A minibinder on a strand edge of LpqN

The surface that the binder covered on LpqN, a lipoprotein from Mycobacteriaceae, was the edge of a β-sheet, together with part of a neighbouring strand and the nearby loops. It offered backbone groups for strand pairing, small polar side chains, and nonpolar patches of isoleucine, valine, methionine and proline. All structures and effects on binding described here came from computational prediction, and none was measured in a laboratory.

The target sequence was: MPGSPTLTVGVPEGFSEATSHGEGVRLTGPAGMTAEITLTPTSRDARDDFERYSDDRVKKYPINSVSVLPGDLCGYSGQKLMGMVAEQPGKATDYADRIVHLWTNSGDFLAVVRLEAPGETPGFDEARSAMLADFGVTMPG

The starting binder, 66 residues long, was: GKVLERIVVFAKKEVEIIPGPNSIAIYESPEVYFIVNFPDDLEPKVYKERTEEGVIITINLYEKEN

The two are predicted to dock like this:
Amino acid sequence: MPGSPTLTVGVPEGFSEATSHGEGVRLTGPAGMTAEITLTPTSRDARDDFERYSDDRVKKYPINSVSVLPGDLCGYSGQKLMGMVAEQPGKATDYADRIVHLWTNSGDFLAVVRLEAPGETPGFDEARSAMLADFGVTMPG
Amino acid sequence: GKVLERIVVFAKKEVEIIPGPNSIAIYESPEVYFIVNFPDDLEPKVYKERTEEGVIITINLYEKEN
Repeated sequence: MPGSPTLTVGVPEGFSEATSHGEGVRLTGPAGMTAEITLTPTSRDARDDFERYSDDRVKKYPINSVSVLPGDLCGYSGQKLMGMVAEQPGKATDYADRIVHLWTNSGDFLAVVRLEAPGETPGFDEARSAMLADFGVTMPG
Repeated sequence: GKVLERIVVFAKKEVEIIPGPNSIAIYESPEVYFIVNFPDDLEPKVYKERTEEGVIITINLYEKEN
């Protein structure tokens, strides 16, 4: 998108692009793992974006957890989120997200790298480490 | 009872554990925390173990008895 930053995100082994669209890219990985990388405009400040994001992540699931850890990137506010969601016992989805609020001369953006997998999926810890890692941000102009 | 779901949390520092009617919140700091939510028909039991590397918190979810 013209006027927006560009993200450079490392793709874990075994993941490949499944779809792309104007705000992001969806990836599929081994063993049912999925990832999505998005960059969306926002008018909210970082605190509001992060609270809204974590609420939306878990609110429709009766059983859920969220761990919140520091995730600032290159002076921009950010968080690492991880946990599980389940509609019922024994049917959990594990997740991990890196979320970063970017301010630019042409507006603010929320950058999100997200990973999901069925509970107890082999290789999830390694994929999570990669997806939560720092990624590159290149400003327009 | 039977453990229906087990959630394990590791913290590097001592934590404050705040139980609610449908949640357990665990704070290492205002910026580093963990929250478990569960429906009315489940009840939690929380266990804390200190180790050399930090604190392990285990939350077991059980079906409520009448």

The binder's fourth strand ran along the target's edge strand, with Tyr33, Ile35 and Asn37 making backbone hydrogen bonds to target Val68, Val66 and Asn64, respectively. At one end, binder Val32 lay against target Pro70. At the other, binder Pro39 covered target Pro62 and Ile63, and binder Leu42 also met Ile63. From the binder's first strand, Leu4 reached target Pro89, while Glu5 rested on target Met84 and hydrogen-bonded to the backbone of Gly90. Each round mutated the running best, initially this design, and every mutation named below was in the binder.

Round 1 tried V36N/N37I in the pairing strand. Val36 had only grazed target Asn64 and Ser65, whereas Asn37 had lain against Asn64 and hydrogen-bonded to it through both backbone and side chain. Adding V36N/N37I was predicted to make binding far weaker. No reliable bound arrangement emerged, so the new contacts were unknown. Isoleucine cannot make a side-chain hydrogen bond, and asparagine suits a strand less well than valine, but the two possible costs could not be separated.

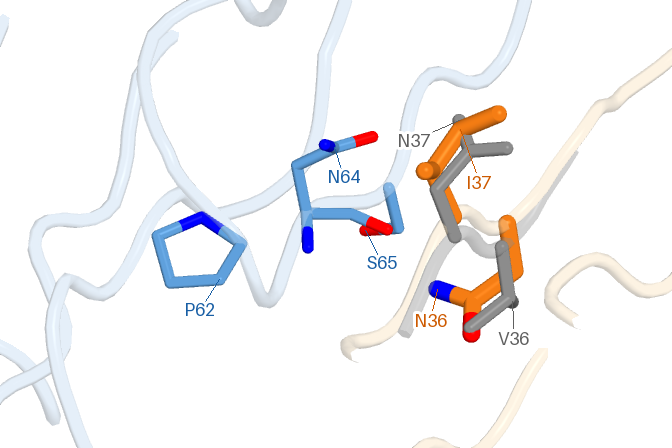
V36N/N37I, laid onto the earlier design's pose near target Pro62, Asn64 and Ser65, with old side chains in gray, new ones in orange and target residues in blue. These views use one predicted model apiece and draw its polar contacts as dashes; the text follows the consensus of the predictions, so the two can differ.

Round 2 introduced V32T where the valine had rested on target Pro70. One would have expected this variant to bind about as tightly as the running best. Thr32 only brushed target Val68, Leu69 and Pro70. Threonine keeps valine's branched shape while exchanging a methyl for a hydroxyl, and the firmer nonpolar contact was apparently dispensable.

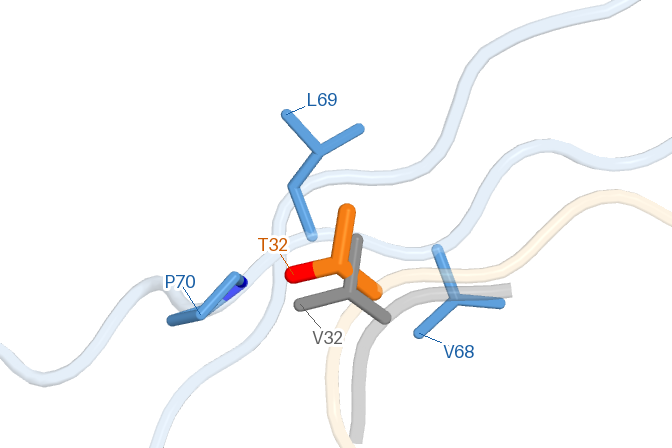
V32T beside target Val68, Leu69 and Pro70.

Round 3 placed E31Y in the loop leading into the pairing strand, where the glutamate had made glancing contact with target Val68 and Leu69. In the prediction, E31Y rendered the binder far less potent at binding the target. Tyr31 found no lasting contact, while binder Val32 lost its packing on Pro70 and Tyr33 its packing on Val68. The bulky ring may have unsettled this end of the strand, so that a residue contributing little itself disturbed its neighbours.

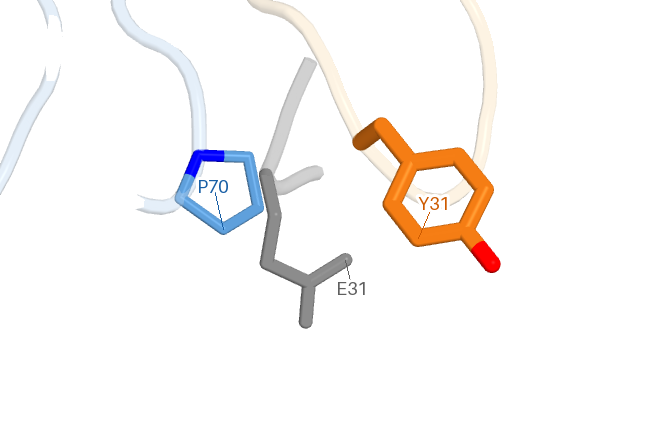
E31Y near target Pro70, with the old binder laid onto the new pose.

Round 4 combined Y33F/P39Y. Tyr33 had paired with and leaned on target Val68, and the loop residue Pro39 had covered target Pro62 and Ile63. The variant's affinity was estimated to be lower than that of the running best. Both new residues kept the old contacts, and binder Val36 gained packing on target Ser65, so the contacts did not explain the decline. Losing either the tyrosine hydroxyl or the proline's restraint on the loop could have been responsible.

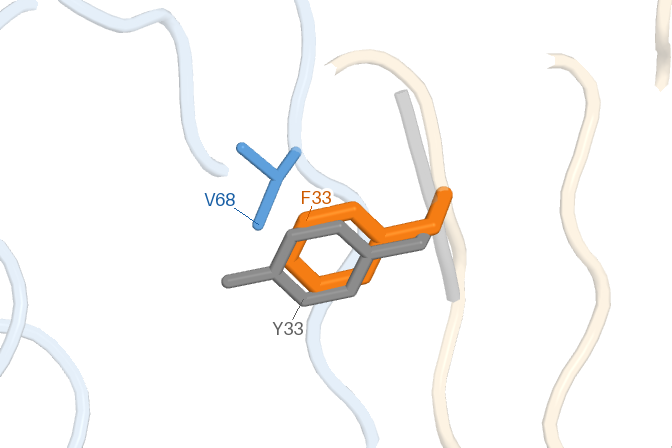
Y33F beside target Val68.

Round 5 made E31Q, again replacing the glutamate that skimmed target Val68 and Leu69. The prediction flagged it as probably neutral for affinity. Gln31 still touched Val68 lightly. Since glutamine removes the charge while keeping the size, the trouble with tyrosine had more likely come from its ring than from the missing charge.

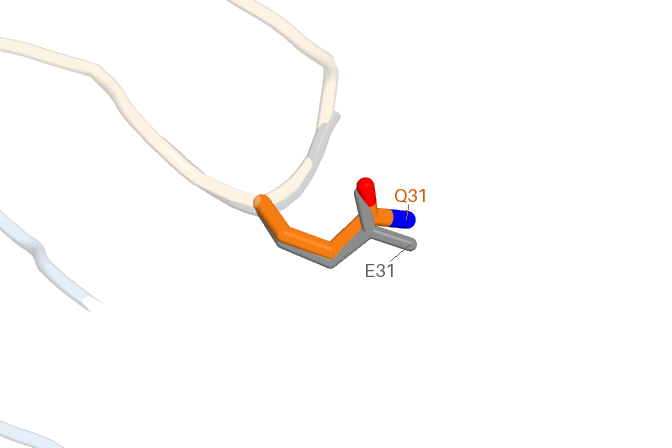
E31Q, with no target residue close enough to be drawn.

Round 6 tested L61I in the binder's sixth strand, where the leucine had just reached target Ile63. Predicted binding under L61I was preserved. Ile61 had no persistent contact with the target, and binder Val36 settled against Ser65. Exchanging one aliphatic isomer for another at the margin of the site seemed to matter little.

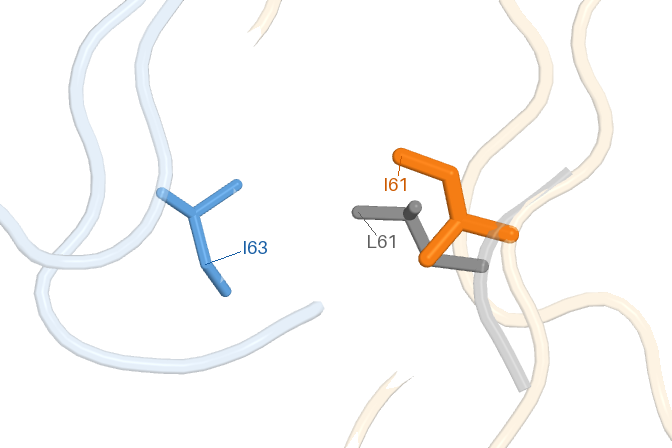
L61I near target Ile63.

Round 7 brought together F34T/N60L. Phe34 had lain across target Ser65, Val66 and Ser67 in the middle of the paired strands, while Asn60, in the sixth strand, had had no regular contact with the target. Adding F34T/N60L was predicted to make binding tighter, and the variant became the running best. Thr34 sat against Ser67 and hydrogen-bonded to it, and Leu60 remained out of contact. Binder Ile7 now packed on target Met84, and Val36 on Ser65. A small, strand-favouring residue with a hydroxyl plausibly suited the serines better than a phenyl ring and let neighbouring side chains approach. Leu60 might also have helped through the binder's fold, however, and neither mutation was tested alone.

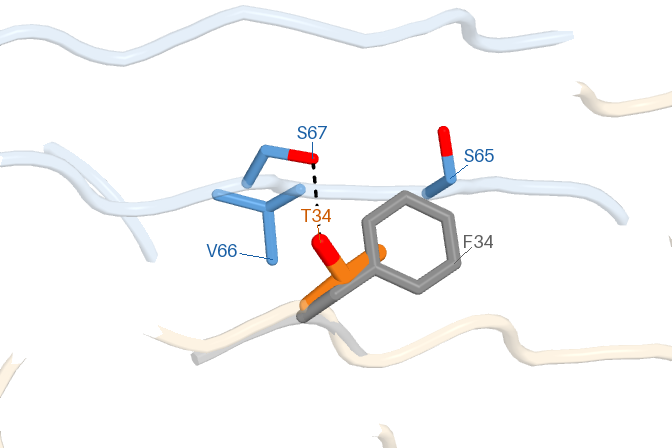
F34T opposite target Ser65, Val66 and Ser67.

Round 8 applied L4K/V32F to this new background. Leu4 had rested on target Pro89 and Val32 on Pro70, on different flanks of the site. One would have expected the variant to bind more weakly than the running best. Lys4 still lay on Pro89, Phe32 packed on Leu69 in place of Pro70, and binder Glu5 regained the contact with Met84 seen in the starting design. A charge beside the nonpolar proline or an oversized ring at position 32 could each have been costly.

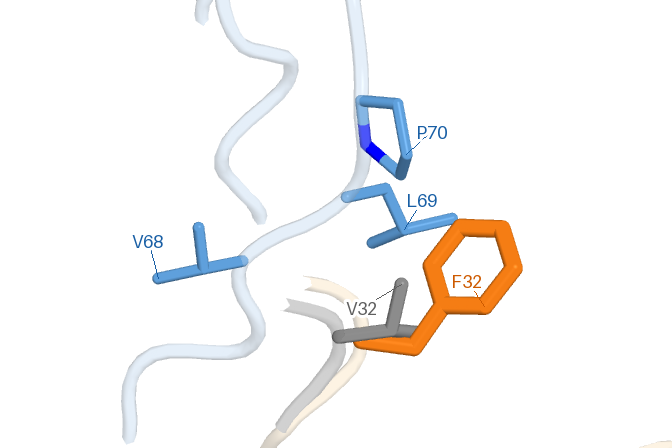
V32F beside target Val68, Leu69 and Pro70.

Round 9 paired E5F/E31D. In the running best, Glu5 had packed on target Pro89 and hydrogen-bonded to the Gly90 backbone, and Glu31 had grazed Val68. As modelled, E5F/E31D rendered the binder neither more nor less potent. Phe5 spread over target Ile63, Met84, Ala86 and Pro89, while Asp31 kept the faint touch on Val68. The hydrogen bond was gone, however, and binder Ile7 lost Met84, so the ring may simply have traded existing interactions for new ones.

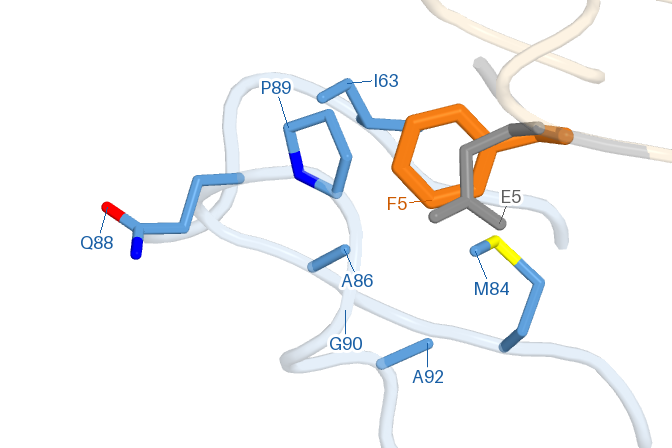
E5F among target Ile63, Met84, Ala86, Pro89 and Gly90.

Round 10 revisited V32T, now in the F34T/N60L background, where Val32 still lay on target Pro70. The variant's affinity was estimated to be close to that of the running best. As before, the threonine made only light contact with Val68, Leu69 and Pro70, supporting the idea that a small branched residue sufficed here.

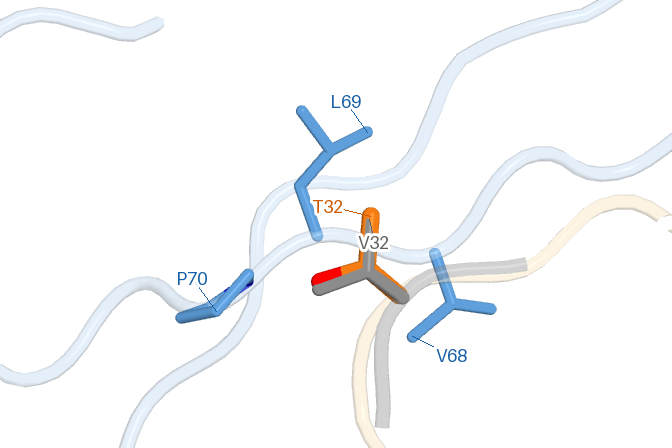
V32T in the F34T/N60L background, near target Val68, Leu69 and Pro70.

Round 11 changed two loop residues with F38Y/E52D. Phe38 had brushed target Pro62, and Glu52 had made no sustained contact. The pair was flagged as unlikely to alter predicted affinity. Tyr38 brushed Pro62 in the same way and Asp52 stayed free of the target, so the added hydroxyl and the shorter acid presumably had little to act upon.

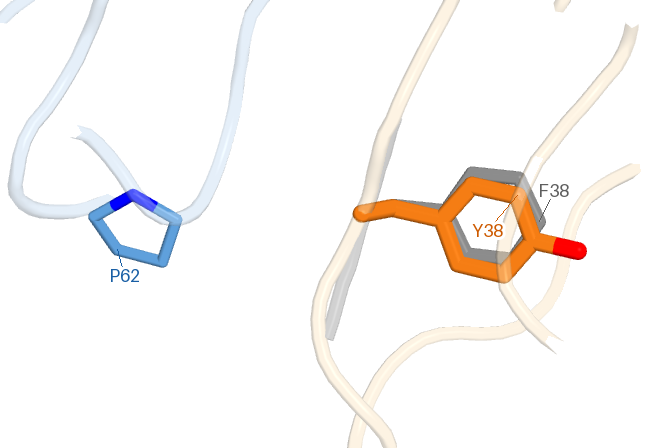
F38Y near target Pro62.

Round 12 returned to the pairing strand with I35L/N37S. Ile35 had bonded to target Val66 through its backbone, and Asn37 had engaged Asn64 through both backbone and side chain. Computed binding under I35L/N37S was maintained. Both new residues kept the backbone pairing, although the side-chain hydrogen bond and packing on Asn64 disappeared, as did binder Val36's contact with Ser65. The backbone bonds therefore seemed more important than the asparagine's amide, whose loss alone was unlikely to explain round 1.

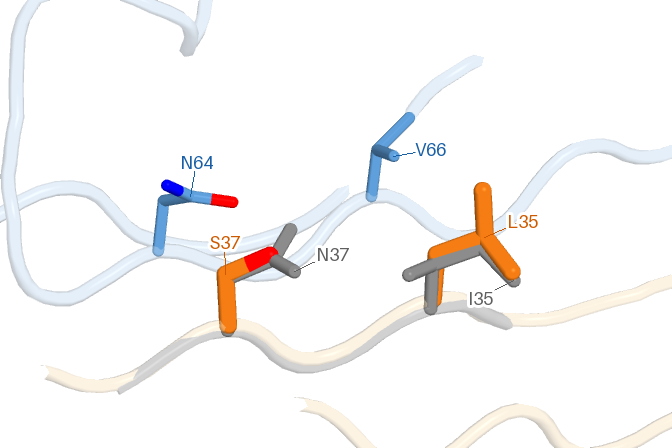
I35L/N37S opposite target Val66 and Asn64.

Round 13 reversed a charge near the binder's amino terminus with K2E. Lys2 had had no stable contact with the target. Adding K2E was predicted to leave binding essentially unchanged. Glu2 found no partner either, which suggested that charge at this position was of little consequence.

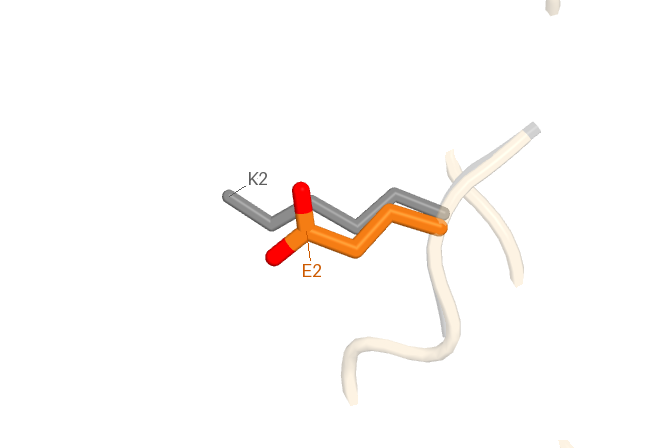
K2E, with no target residue near enough to appear.

Round 14 tried T34V/N37D, two substitutions that nearly conserve shape. Thr34 had packed against and hydrogen-bonded to target Ser67, and Asn37 had done likewise with Asn64 alongside its backbone pairing. One would have expected this variant to bind far more weakly than the running best. The complex could not be placed with confidence, leaving no new contacts to interpret. Valine lacks a hydroxyl for Ser67, and aspartate brings a charge and a poor strand preference to the paired edge. Either or both could have done the damage.

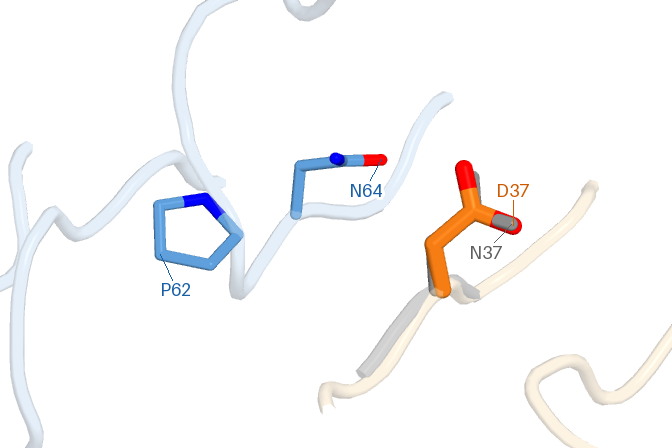
T34V/N37D laid onto the earlier design's pose, showing N37D near target Pro62 and Asn64.

Round 15 made T34Y alone, replacing the threonine that had rested on and hydrogen-bonded to target Ser67. According to the prediction, T34Y rendered the binder far less potent. Tyr34 still packed on Ser67 but made no hydrogen bond to it. Binder Ile7 lost Met84 and Val36 lost Ser65, the same contacts that had appeared in round 7. Tyrosine's hydroxyl probably lay too far from the backbone to stand in for threonine's, and its ring may have held the surfaces apart, as the original phenylalanine perhaps had.

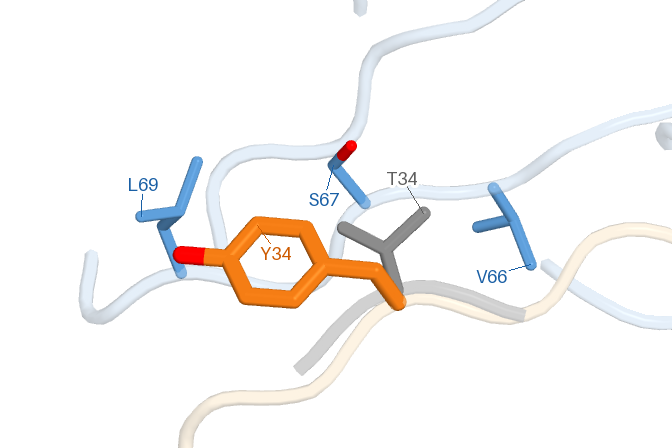
T34Y opposite target Val66, Ser67 and Leu69.

Round 16 introduced L61F at the leucine that had lightly touched target Ile63. The variant's affinity was estimated to be higher than that of the running best, which it replaced. Phe61 itself made no consistent contact with the target. Elsewhere, binder Glu5 gained packing on target Met84, Ile7 on Ser65 and Leu42 on Pro89, while Val36 lost Ser65. The effect thus appeared indirect. The larger ring may have adjusted the binder's own packing in a way that isoleucine, tried on the starting design, had not.

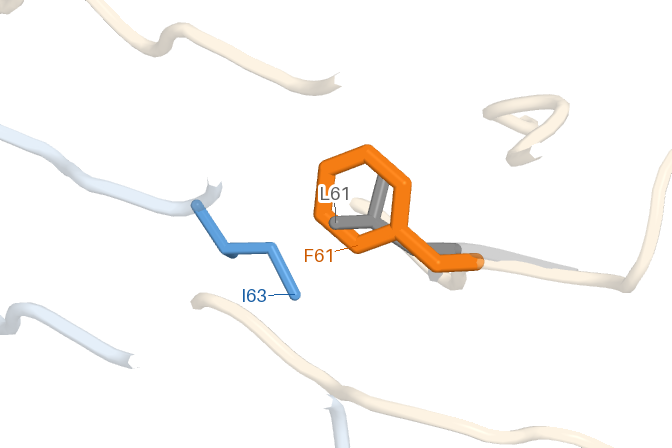
L61F near target Ile63.

The best design overall carried F34T/N60L/L61F. It had a confidently modelled interface and was predicted to bind far better than the starting design.

Its sequence was: GKVLERIVVFAKKEVEIIPGPNSIAIYESPEVYTIVNFPDDLEPKVYKERTEEGVIITILFYEKEN

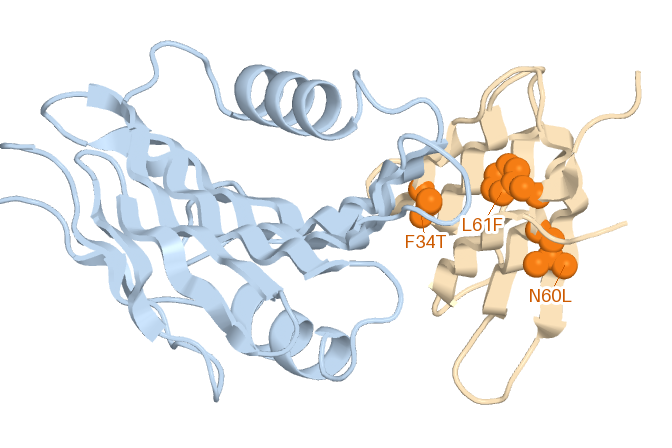
The whole final complex, with the target in pale blue, the binder in pale orange and the side chains that differ from the start as orange spheres.

Taken together, the predictions favoured a binder that paired its backbone at positions 33, 35 and 37 with target Val68, Val66 and Asn64, and presented a small hydroxyl-bearing threonine at 34 to target Ser67. Position 35 accepted isoleucine or leucine, and position 37 a small, uncharged polar residue. Around this strand, the favoured design covered the target's nonpolar patches, with Tyr33 on Val68, a small branched residue at 32 by Pro70, Pro39 on Pro62 and Ile63, Leu4 and Leu42 on Pro89, and Glu5 and Ile7 on Met84. Away from direct contact, the predictions preferred phenylalanine at 61, with Leu60 retained alongside Thr34.

The clearest things to avoid were tyrosine at 34 and tyrosine at 31, where modestly sized polar residues were tolerated. V36N/N37I and T34V/N37D were strongly disfavoured and Y33F/P39Y and L4K/V32F less so, though only as pairs. Throughout, predicted affinity seemed to depend more on side chains that let the strands sit snugly together than on covering more of the target with large rings.